Client: The target is the bacterial divalent-cation tolerance protein CutA: MEEGGNVTVLFTTVPDQETAVKIGEALVTESLAACCTIIPNVQSIYKWEGEVQHEAELLLMIKTTQVGYSELHDRLIELHPYGLPELLALPVPYGSEPYLEWIRESIR

The starting antibody Fv, numbered sequentially along each chain, is: VH: EVKLLESGGGLVKPGGSLKLSCTASGIAFSRYTMSWVRQIPEKRLEWVASIDDDSNIYYPDSVAGRFTISRDNVRNILYLQMSSLRSEDTALYYCARAVMLDYWGQGTLVTVSS VL: DIVMTQAAFSNPVTLGTSASISCRSTKSGLNPRVPPVLYWYLQKPGQSPQLLIYQNSLRASGVPNRFSSSGSGTDFTLRISRVEAEDVGVYYCAQRLENLYTFGGGTKLEIK

Predicted structure:
């Protein structure tokens, strides 16, 4: 069993700053994420029931590990106001190794 | 190990009141939404109340104004205060962890009968 | 208002064969950002419900991969490949819309 696993960056969108902070604090406090970065002032454009929608949102960038993904996913569902929230994972094949190690050490 | 244990059910006349309790262990209770779901004997499940980690409260129309959900995050107890009980409230009442309803207790039976 | 419809009984199945349980909901949610989310539960005789499927198609922890859910919009199917005796019970679909849950009436799985 790999200890900690490979580093992964996750993205989710949230409706407001209060939600972004609540989720980020919970994930970090519970050691499911090493860091959550809030990116304000984004716009989501998507189609729903045949109509294009424009929604102002914030993007939450979550730094965690591949091994921790499933637990983080289930926790995010509990915290997120959307019924089917966006959660996309991008692998981090390399980076500053001391920083990557800090991420791995920060996850339970 | 997660354990949810309901208590407080019993026989009550229409118009009466009961207070249900659910003790929780093995979870970080205060961090989760908790729900009451009832089961009419041998039939359907019906959600009746939820209270989230910020203590926001949700009810269906069928029980609104008659039931009050509350929580004690120090003692890890979920409550359901039921009043103005009707015969259609007769059911087995489960405590469950939301939002996925992934852990359930064994239920406590409430019977509303003349 | 969401209504979830299930047949009360499945067609009886032979052990080791496949079963399908259908669930139909009425109209989808009011907000394009908060669509309804489908769940499946199994209640074995004398037990509390247990979660099988969440978020439309994800298996809960410990649920074997012979359980799967498919469908979209208003029509959903739980498929059980290689039915085992322990699968006997009542299967409930449910939808969550925002903070409201609606359950189907349950489908009893019967073994020949």
């Amino acid at each position: 069993m790999e200890e900690g696993g490979n580093v992964t960056v996750l993205f989710t969108t949230v409706p407001d700053q209060e939600t972004a902070v609540k989720i980020g604090e919970a994930l970090v406090t519970e050691s499911l994420a090493a860091c959550c970065t809030i990116i304000p002032n984004v716009q989501s454009i998507y189609k729903w029931e045949g109509e294009v929608q424009h929604e102002a949102e914030l993007l939450l960038m979550i730094k965690t590990t591949q091994v921790g993904y499933s637990e983080l996913h289930d926790r995010l569902i509990e915290l997120h106001p959307y019924g089917l929230p966006e959660l996309l994972a991008l692998p981090v094949p390399y980076g500053s190794e001391p920083y990557l190690e800090w991420i791995r050490e920060s996850i339970r | 190990e997660v354990k949810l244990l309901e208590s407080g059910g019993g026989l009550v006349k229409p118009g009466g009141s009961l207070k249900l309790s659910c003790t929780a262990s093995g979870i970080a209770f205060s961090r989760y939404t908790m729900s009451w779901v009832r089961q009419i004997p041998e039939k359907r499940l019906e959600w009746v109340a939820s209270i989230d980690d910020d203590s926001n409260i949700y009810y269906p129309d069928s029980v609104a104004g008659r039931f009050t959900i509350s929580r004690d995050n120090v003692r890890n107890i979920l409550y359901l205060q039921m009043s103005s009980l009707r015969s259609e409230d007769t059911a087995l009442y489960y405590c469950a962890r939301a939002v996925m309803l992934d852990y359930w207790g064994q239920g406590t039976l409430v019977t509303v009968s003349s | 208002d969401i209504v979830m419809t299930q047949a009360a009984f499945s067609n009886p199945v032979t052990l080791g064969t496949s079963a399908s349980i259908s669930c139909r909901s009425t109209k989808s949610g009011l907000n394009p950002r908060v669509p309804p989310v489908l769940y499946w539960y199994l209640q074995k005789p004398g037990q509390s419900p247990q979660l099988l499927i969440y978020q439309n198609s994800l298996r809960a922890s410990g649920v074997p991969n012979r359980f799967s859910s498919s469908g979209s919009g208003t029509d959903f199917t739980l498929r059980i490949s290689r039915v085992e005796a322990e699968d006997v019970g009542v299967y409930y679909c449910a939808q969550r819309l925002e903070n409201l849950y609606t359950f189907g009436g349950g489908t009893k799985l019967e073994i020949k």

Consultant: All structures and outcomes here are computed predictions, not binding measurements.

Client: What does heavy-chain D54Q with light-chain R33F+Q55W+L58H do?

Consultant: Heavy-chain D54 forms a salt bridge with target K22. Light-chain R33 pairs with target E57 and lies against Y46 and Y82. Light-chain Q55 meets target I77 and hydrogen-bonds to the G83 backbone, while light-chain L58 grazes target H73. The variant is predicted to bind far worse, with no reliable placement. Losing salt bridges and a hydrogen bond together may explain that.

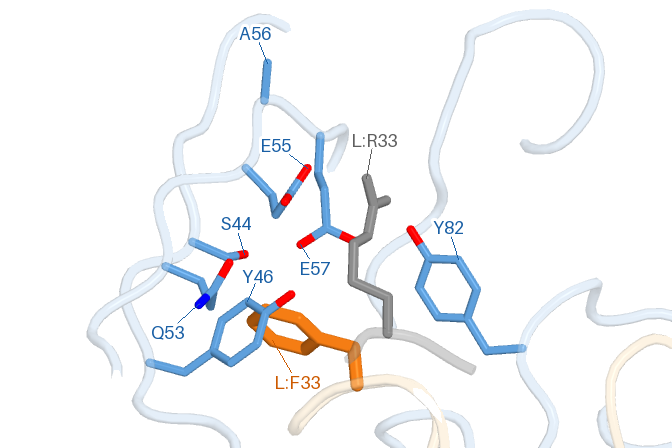
Light-chain R33F, overlaid on the parent's pose, with the old side chain gray, the new orange, and target residues including Y46, E57 and Y82 blue. In every panel, a dashed line is a polar contact in that particular model; the text follows the consensus of the predictions, so the two can differ.

Client: How about heavy-chain D53N with light-chain N31S+P35V?

Consultant: Heavy-chain D53 pairs with target K22, light-chain N31 brushes target W48, and light-chain P35 rests on target L84. This round is computed to be favorable and becomes the parent. Heavy-chain N53 and light-chain S31 make only faint contacts, but light-chain V35 sits against target W48 and G83. The light-chain backbone gains hydrogen bonds from L30 to target W48 and from P32 to target G83 and L84. Removing a proline may let the loop settle, though no mutation is isolated.

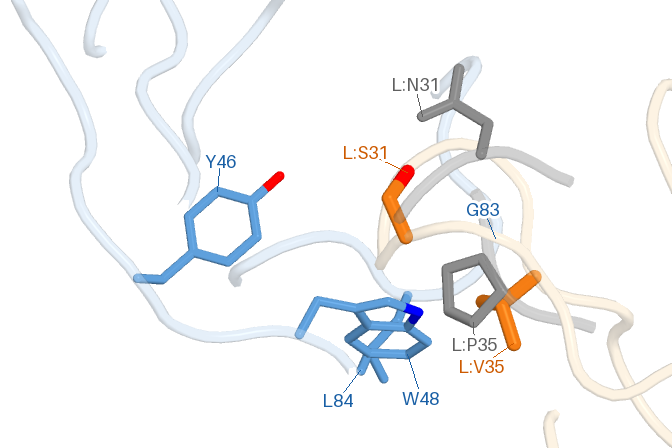
Light-chain P35V+N31S with target Y46, W48, G83 and L84.

Client: And light-chain S28D+P32H+R33Y+L58I?

Consultant: Light-chain S28 and L58 skim target E49 and H73, respectively. Light-chain P32 nestles against target Y46, W48 and L84 and makes those backbone bonds. Light-chain R33 pairs with target E55 and E57 and hydrogen-bonds to A56, Y82 and G83. The set is predicted to bind worse. Light-chain H32 loses the backbone bonds, and Y33 hydrogen-bonds to target E57 but cannot offset its charge. Either loss could matter.

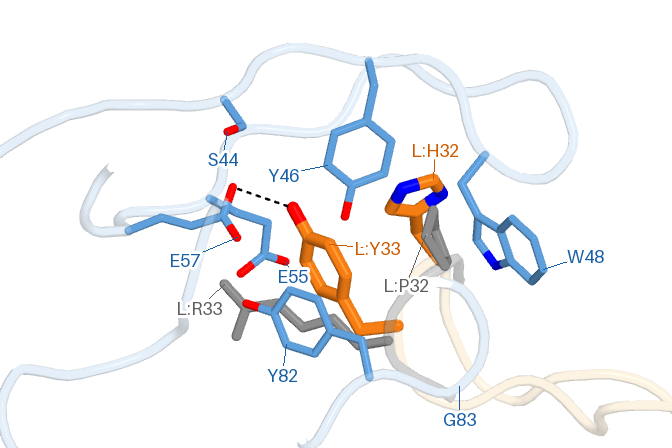
Light-chain R33Y+P32H with target Y46, W48, E55, E57 and Y82.

Client: What of heavy-chain D52N+N56D with light-chain S28H+P32L?

Consultant: Neither heavy-chain residue has a lasting contact. Light-chain S28 grazes target E49, and light-chain P32 lies against target Y46, W48 and L84. Predicted to bind better, this becomes the parent. Light-chain L32 keeps the proline's contacts and adds a backbone hydrogen bond to target Y46, plausibly because leucine has the amide hydrogen that proline lacks. The other new residues make little or no contact but may contribute.

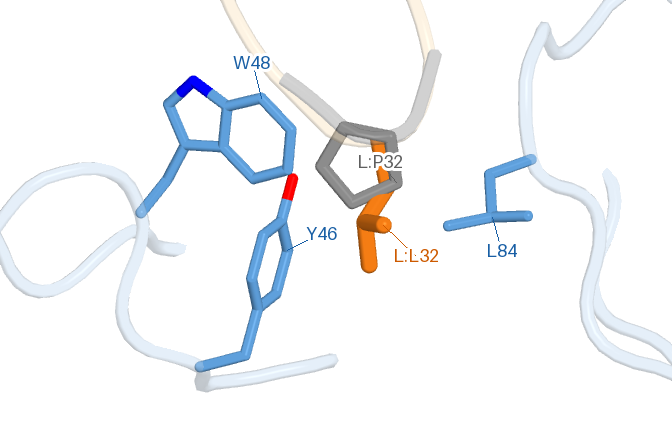
Light-chain P32L with target Y46, W48 and L84.

Client: What does light-chain L30S do alone?

Consultant: The leucine's backbone hydrogen-bonds to target W48. The mutation is computed to be about neutral, so the parent stays. Serine keeps that bond, which suggests the side chain matters little. Light-chain L32 loses its contacts with target G83 and L84, while heavy-chain V99 picks up target I77.

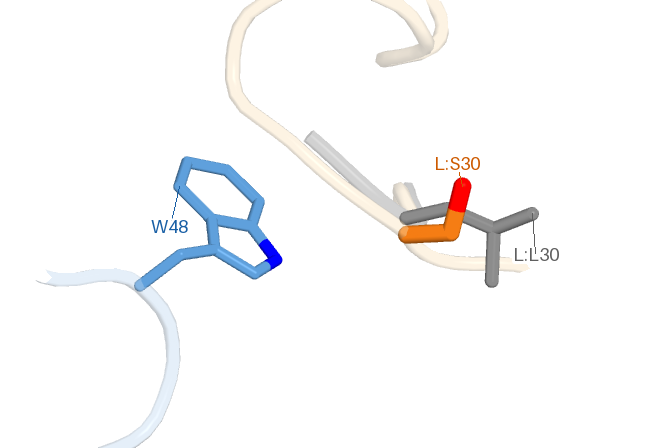
Light-chain L30S with target W48.

Client: How does light-chain S31G+R33K+L58F fare?

Consultant: Light-chain S31 brushes target Y46, W48 and E55, and light-chain L58 skims target H73. Light-chain R33 bridges target E55 and E57 and bonds to A56, Y82 and G83. This round is computed to be strongly unfavorable. Lysine keeps the salt bridge to target E55 but none of the other bonds, while phenylalanine settles on target H73. Positive charge may be insufficient without arginine's branched hydrogen-bonding group, though glycine could also loosen the loop.

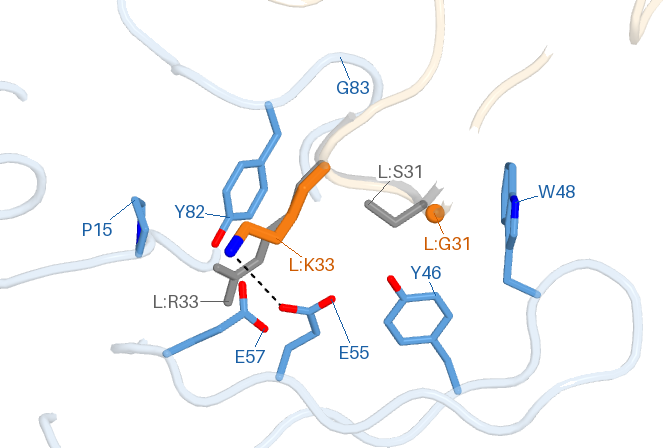
Light-chain R33K+S31G with target Y46, W48, E55, E57 and Y82.

Client: And heavy-chain I57T?

Consultant: The isoleucine has no persistent target contact. The variant is predicted to bind about as well as the parent and is not kept. Threonine makes no lasting contact either, which probably explains it.

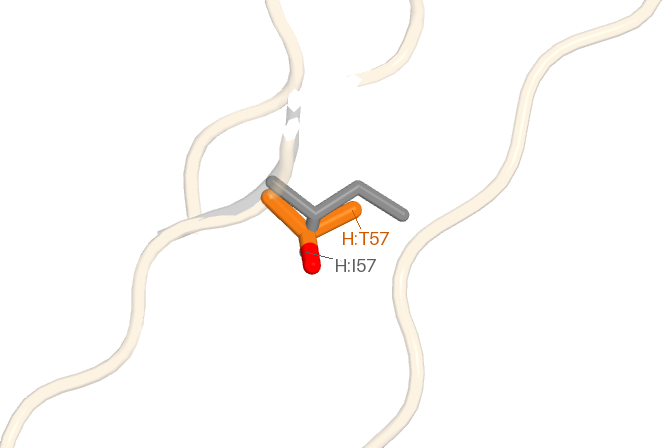
Heavy-chain I57T, with no target residue near enough to draw.

Client: What happens with heavy-chain R97E?

Consultant: The arginine just reaches target E78. Reversing its charge is computed to be unfavorable. The new glutamate sits near that same acid, so repulsion is a likely cause. Contacts also shift farther away, with light-chain L32 letting go of target G83 and L84.

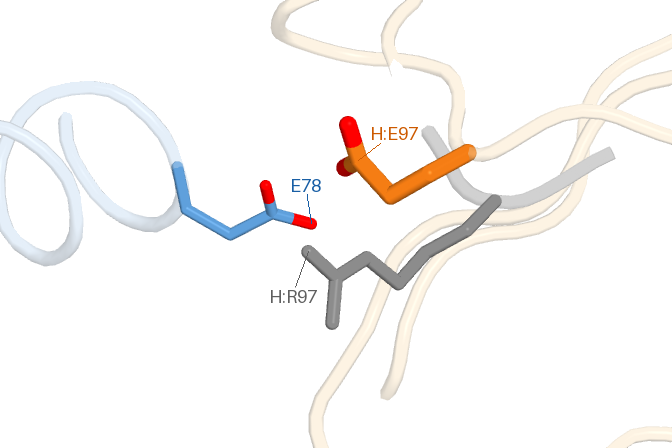
Heavy-chain R97E with target E78.

Client: What about heavy-chain L101F with light-chain L30S+L32P+L58D?

Consultant: Heavy-chain L101 has no stable contact. Light-chain L30 bonds to target W48, light-chain L32 engages target Y46, W48, G83 and L84, and light-chain L58 grazes target H73. The combination is predicted to bind worse. Proline gives up the backbone bond to target Y46, consistent with that bond being useful. Light-chain L30S is neutral alone, but the other mutations cannot be separated.

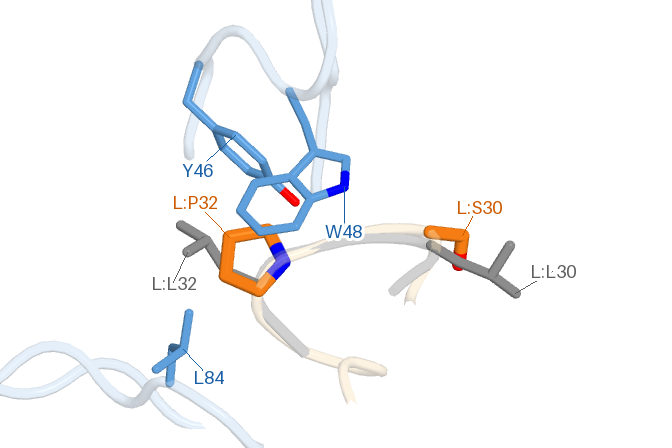
Light-chain L32P+L30S with target Y46, W48 and L84.

Client: And heavy-chain L101M by itself?

Consultant: That leucine has no steady partner on the target. The mutation is computed to be favorable and is carried forward. Methionine has no steady partner either, but heavy-chain T33 gains a backbone bond to target E78, and heavy-chain R31 leans on target R75 despite their like charges. Meanwhile, light-chain L32 loses its backbone bonds to target G83 and L84. An indirect adjustment of the loops is possible; the contacts offer no clear explanation.

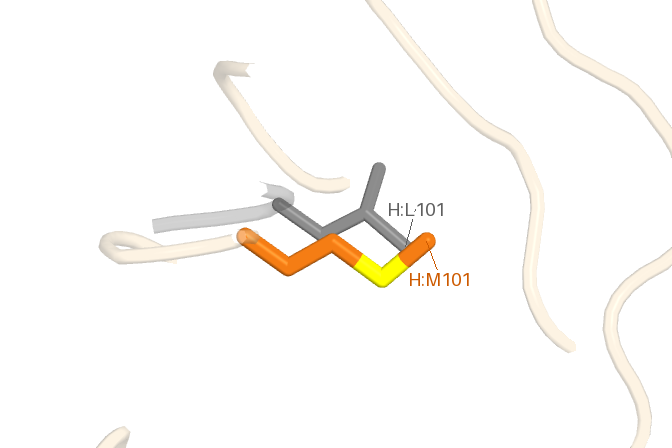
Heavy-chain L101M, with no target residue within drawing range.

Client: How about heavy-chain R31H+V99P with light-chain V35P?

Consultant: Heavy-chain R31 pairs with target E30 and contacts R75. Heavy-chain V99 touches target E78 and bonds to it through its own backbone, and light-chain V35 rests on target L84. The variant is predicted to bind far worse and has no dependable pose. Histidine is mostly uncharged and proline cannot donate a backbone hydrogen bond, so both heavy-chain attachments may suffer.

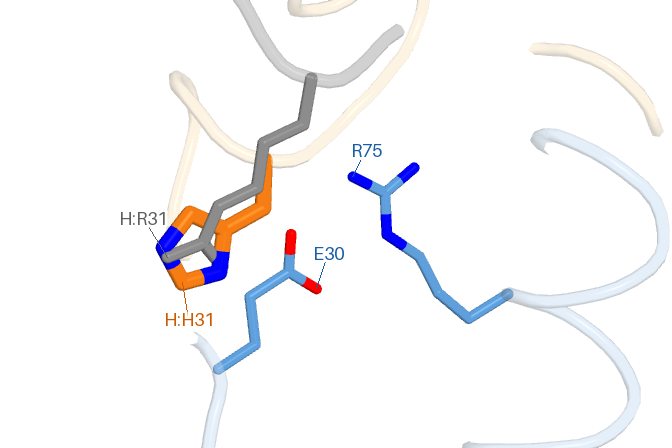
Heavy-chain R31H with target E30 and R75.

Client: What comes of heavy-chain D54S with light-chain G29N+S31T+R33G?

Consultant: Heavy-chain D54 pairs with target K22. Light-chain G29 bonds through its backbone to target W48, light-chain S31 brushes target Y46, W48 and E55, and light-chain R33 holds target E55 and Y82. These mutations are computed to be strongly unfavorable, leaving the placement uncertain. Removing salt bridges from both chains is a plausible cause.

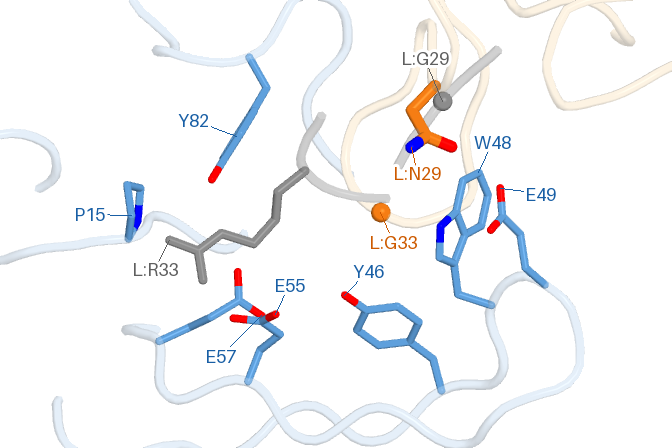
Light-chain R33G+G29N with target W48, E49, E55, E57 and Y82.

Client: And heavy-chain Y32W with light-chain L32I+L58V+R96Q?

Consultant: Heavy-chain Y32 lies against target E78, and light-chain L32 against target Y46 and W48. Light-chain L58 and R96 skim target H73 and G83, respectively. This design is predicted to bind far worse. Tryptophan keeps the tyrosine's contact, but isoleucine loses target W48 and the bond to Y46, and both faint contacts fade. Isoleucine's branching near the backbone may fit poorly, although it is not tested alone.

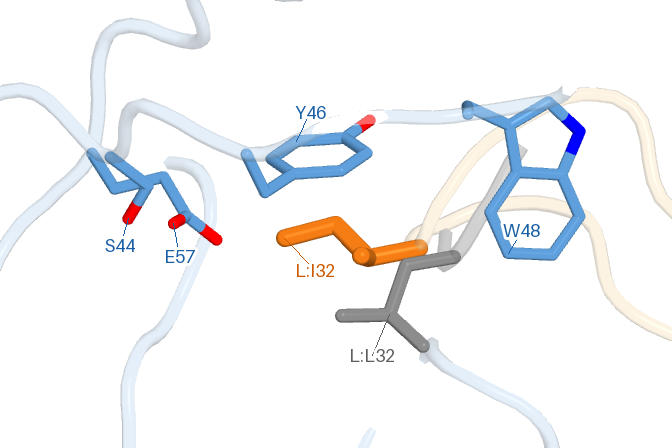
Light-chain L32I with target S44, Y46, W48 and E57.

Client: What does light-chain L32F+R33Y+Q55L give?

Consultant: Light-chain L32 engages target Y46 and W48, and light-chain R33 holds target E55 and Y82. Light-chain Q55 touches target I77 and L84 and bonds to the G83 backbone. The round is computed to be strongly unfavorable. Packing survives, but the salt bridge goes, as do hydrogen bonds to target Y46, W48, E49 and G83. Nonpolar bulk seems a poor substitute for them.

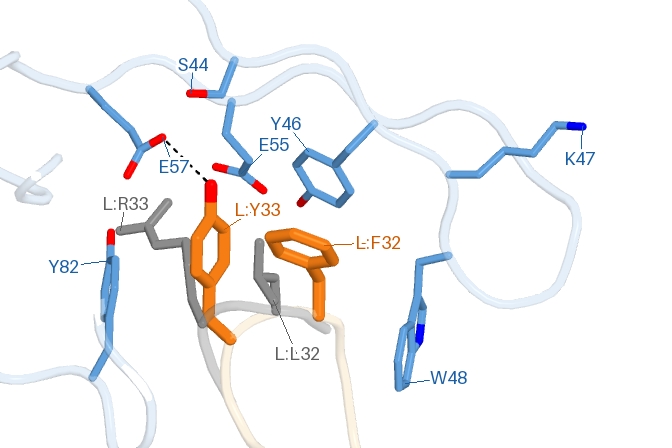
Light-chain R33Y+L32F with target Y46, W48, E55, E57 and Y82.

Client: How does heavy-chain D54Y with light-chain H28N+G29W+R33W fare?

Consultant: Heavy-chain D54 pairs with target K22. Light-chain H28 and G29 hydrogen-bond to target E49 and W48, respectively, and light-chain R33 holds target E55 and Y82. The variant is predicted to bind far worse. The new rings all lie against the target, and light-chain W33 bonds to target E57. However, both salt bridges and the loop's bonds to target Y46, W48 and E49 vanish, probably outweighing the added packing.

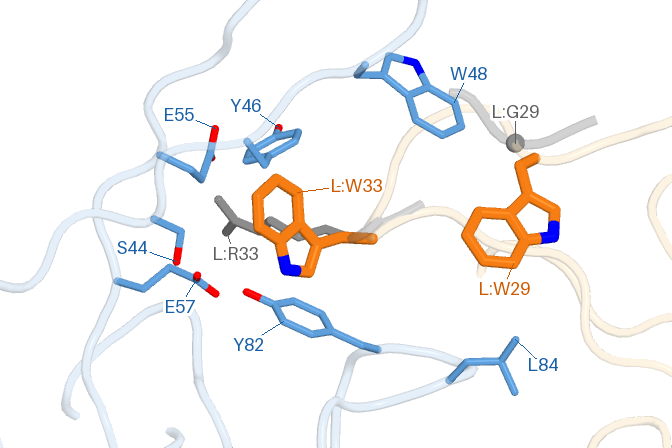
Light-chain R33W+G29W with target Y46, W48, E55, E57 and Y82.

Client: Which design comes out best?

Consultant: The one carrying heavy-chain D52N+D53N+N56D+L101M and light-chain S28H+N31S+P32L+P35V. It is predicted to bind far better than the start, with a confidently modelled interface: VH: EVKLLESGGGLVKPGGSLKLSCTASGIAFSRYTMSWVRQIPEKRLEWVASINNDSDIYYPDSVAGRFTISRDNVRNILYLQMSSLRSEDTALYYCARAVMMDYWGQGTLVTVSS VL: DIVMTQAAFSNPVTLGTSASISCRSTKHGLSLRVVPVLYWYLQKPGQSPQLLIYQNSLRASGVPNRFSSSGSGTDFTLRISRVEAEDVGVYYCAQRLENLYTFGGGTKLEIK

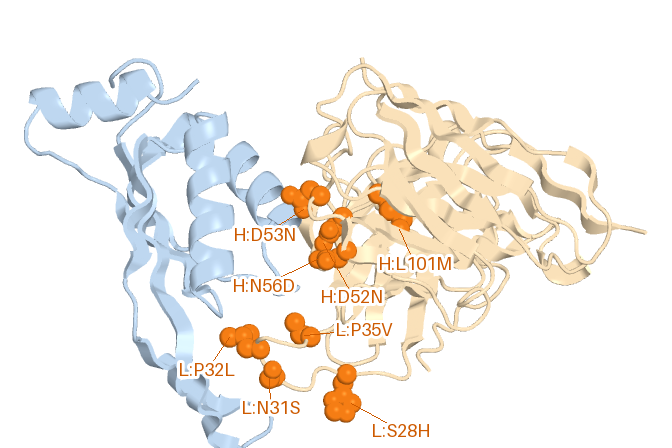
The final complex, with the target pale blue, the binder pale orange and side chains that differ from the start as orange spheres.

Client: So what does this target want from a binder?

Consultant: The predictions favor a light-chain loop whose backbone hydrogen-bonds to target Y46 and W48, with light-chain L32 against those rings and the small, nonpolar light-chain V35 and V37 beside target L84. They favor light-chain R33 facing target E55 and Y82: every variant replacing it is predicted to bind worse, though always alongside other mutations. Light-chain Y54 and Q55 combine packing with hydrogen bonds to target D74 and G83.

On the heavy chain, they favor complementary charges, with R31 opposite target E30 and heavy-chain D54 opposite target K22. Heavy-chain Y32, T33 and V99 surround target E78, and methionine at heavy-chain 101 appears to help indirectly. They disfavor glutamate at heavy-chain 97, near target E78, and combinations that trade salt bridges and backbone hydrogen bonds for aromatic bulk.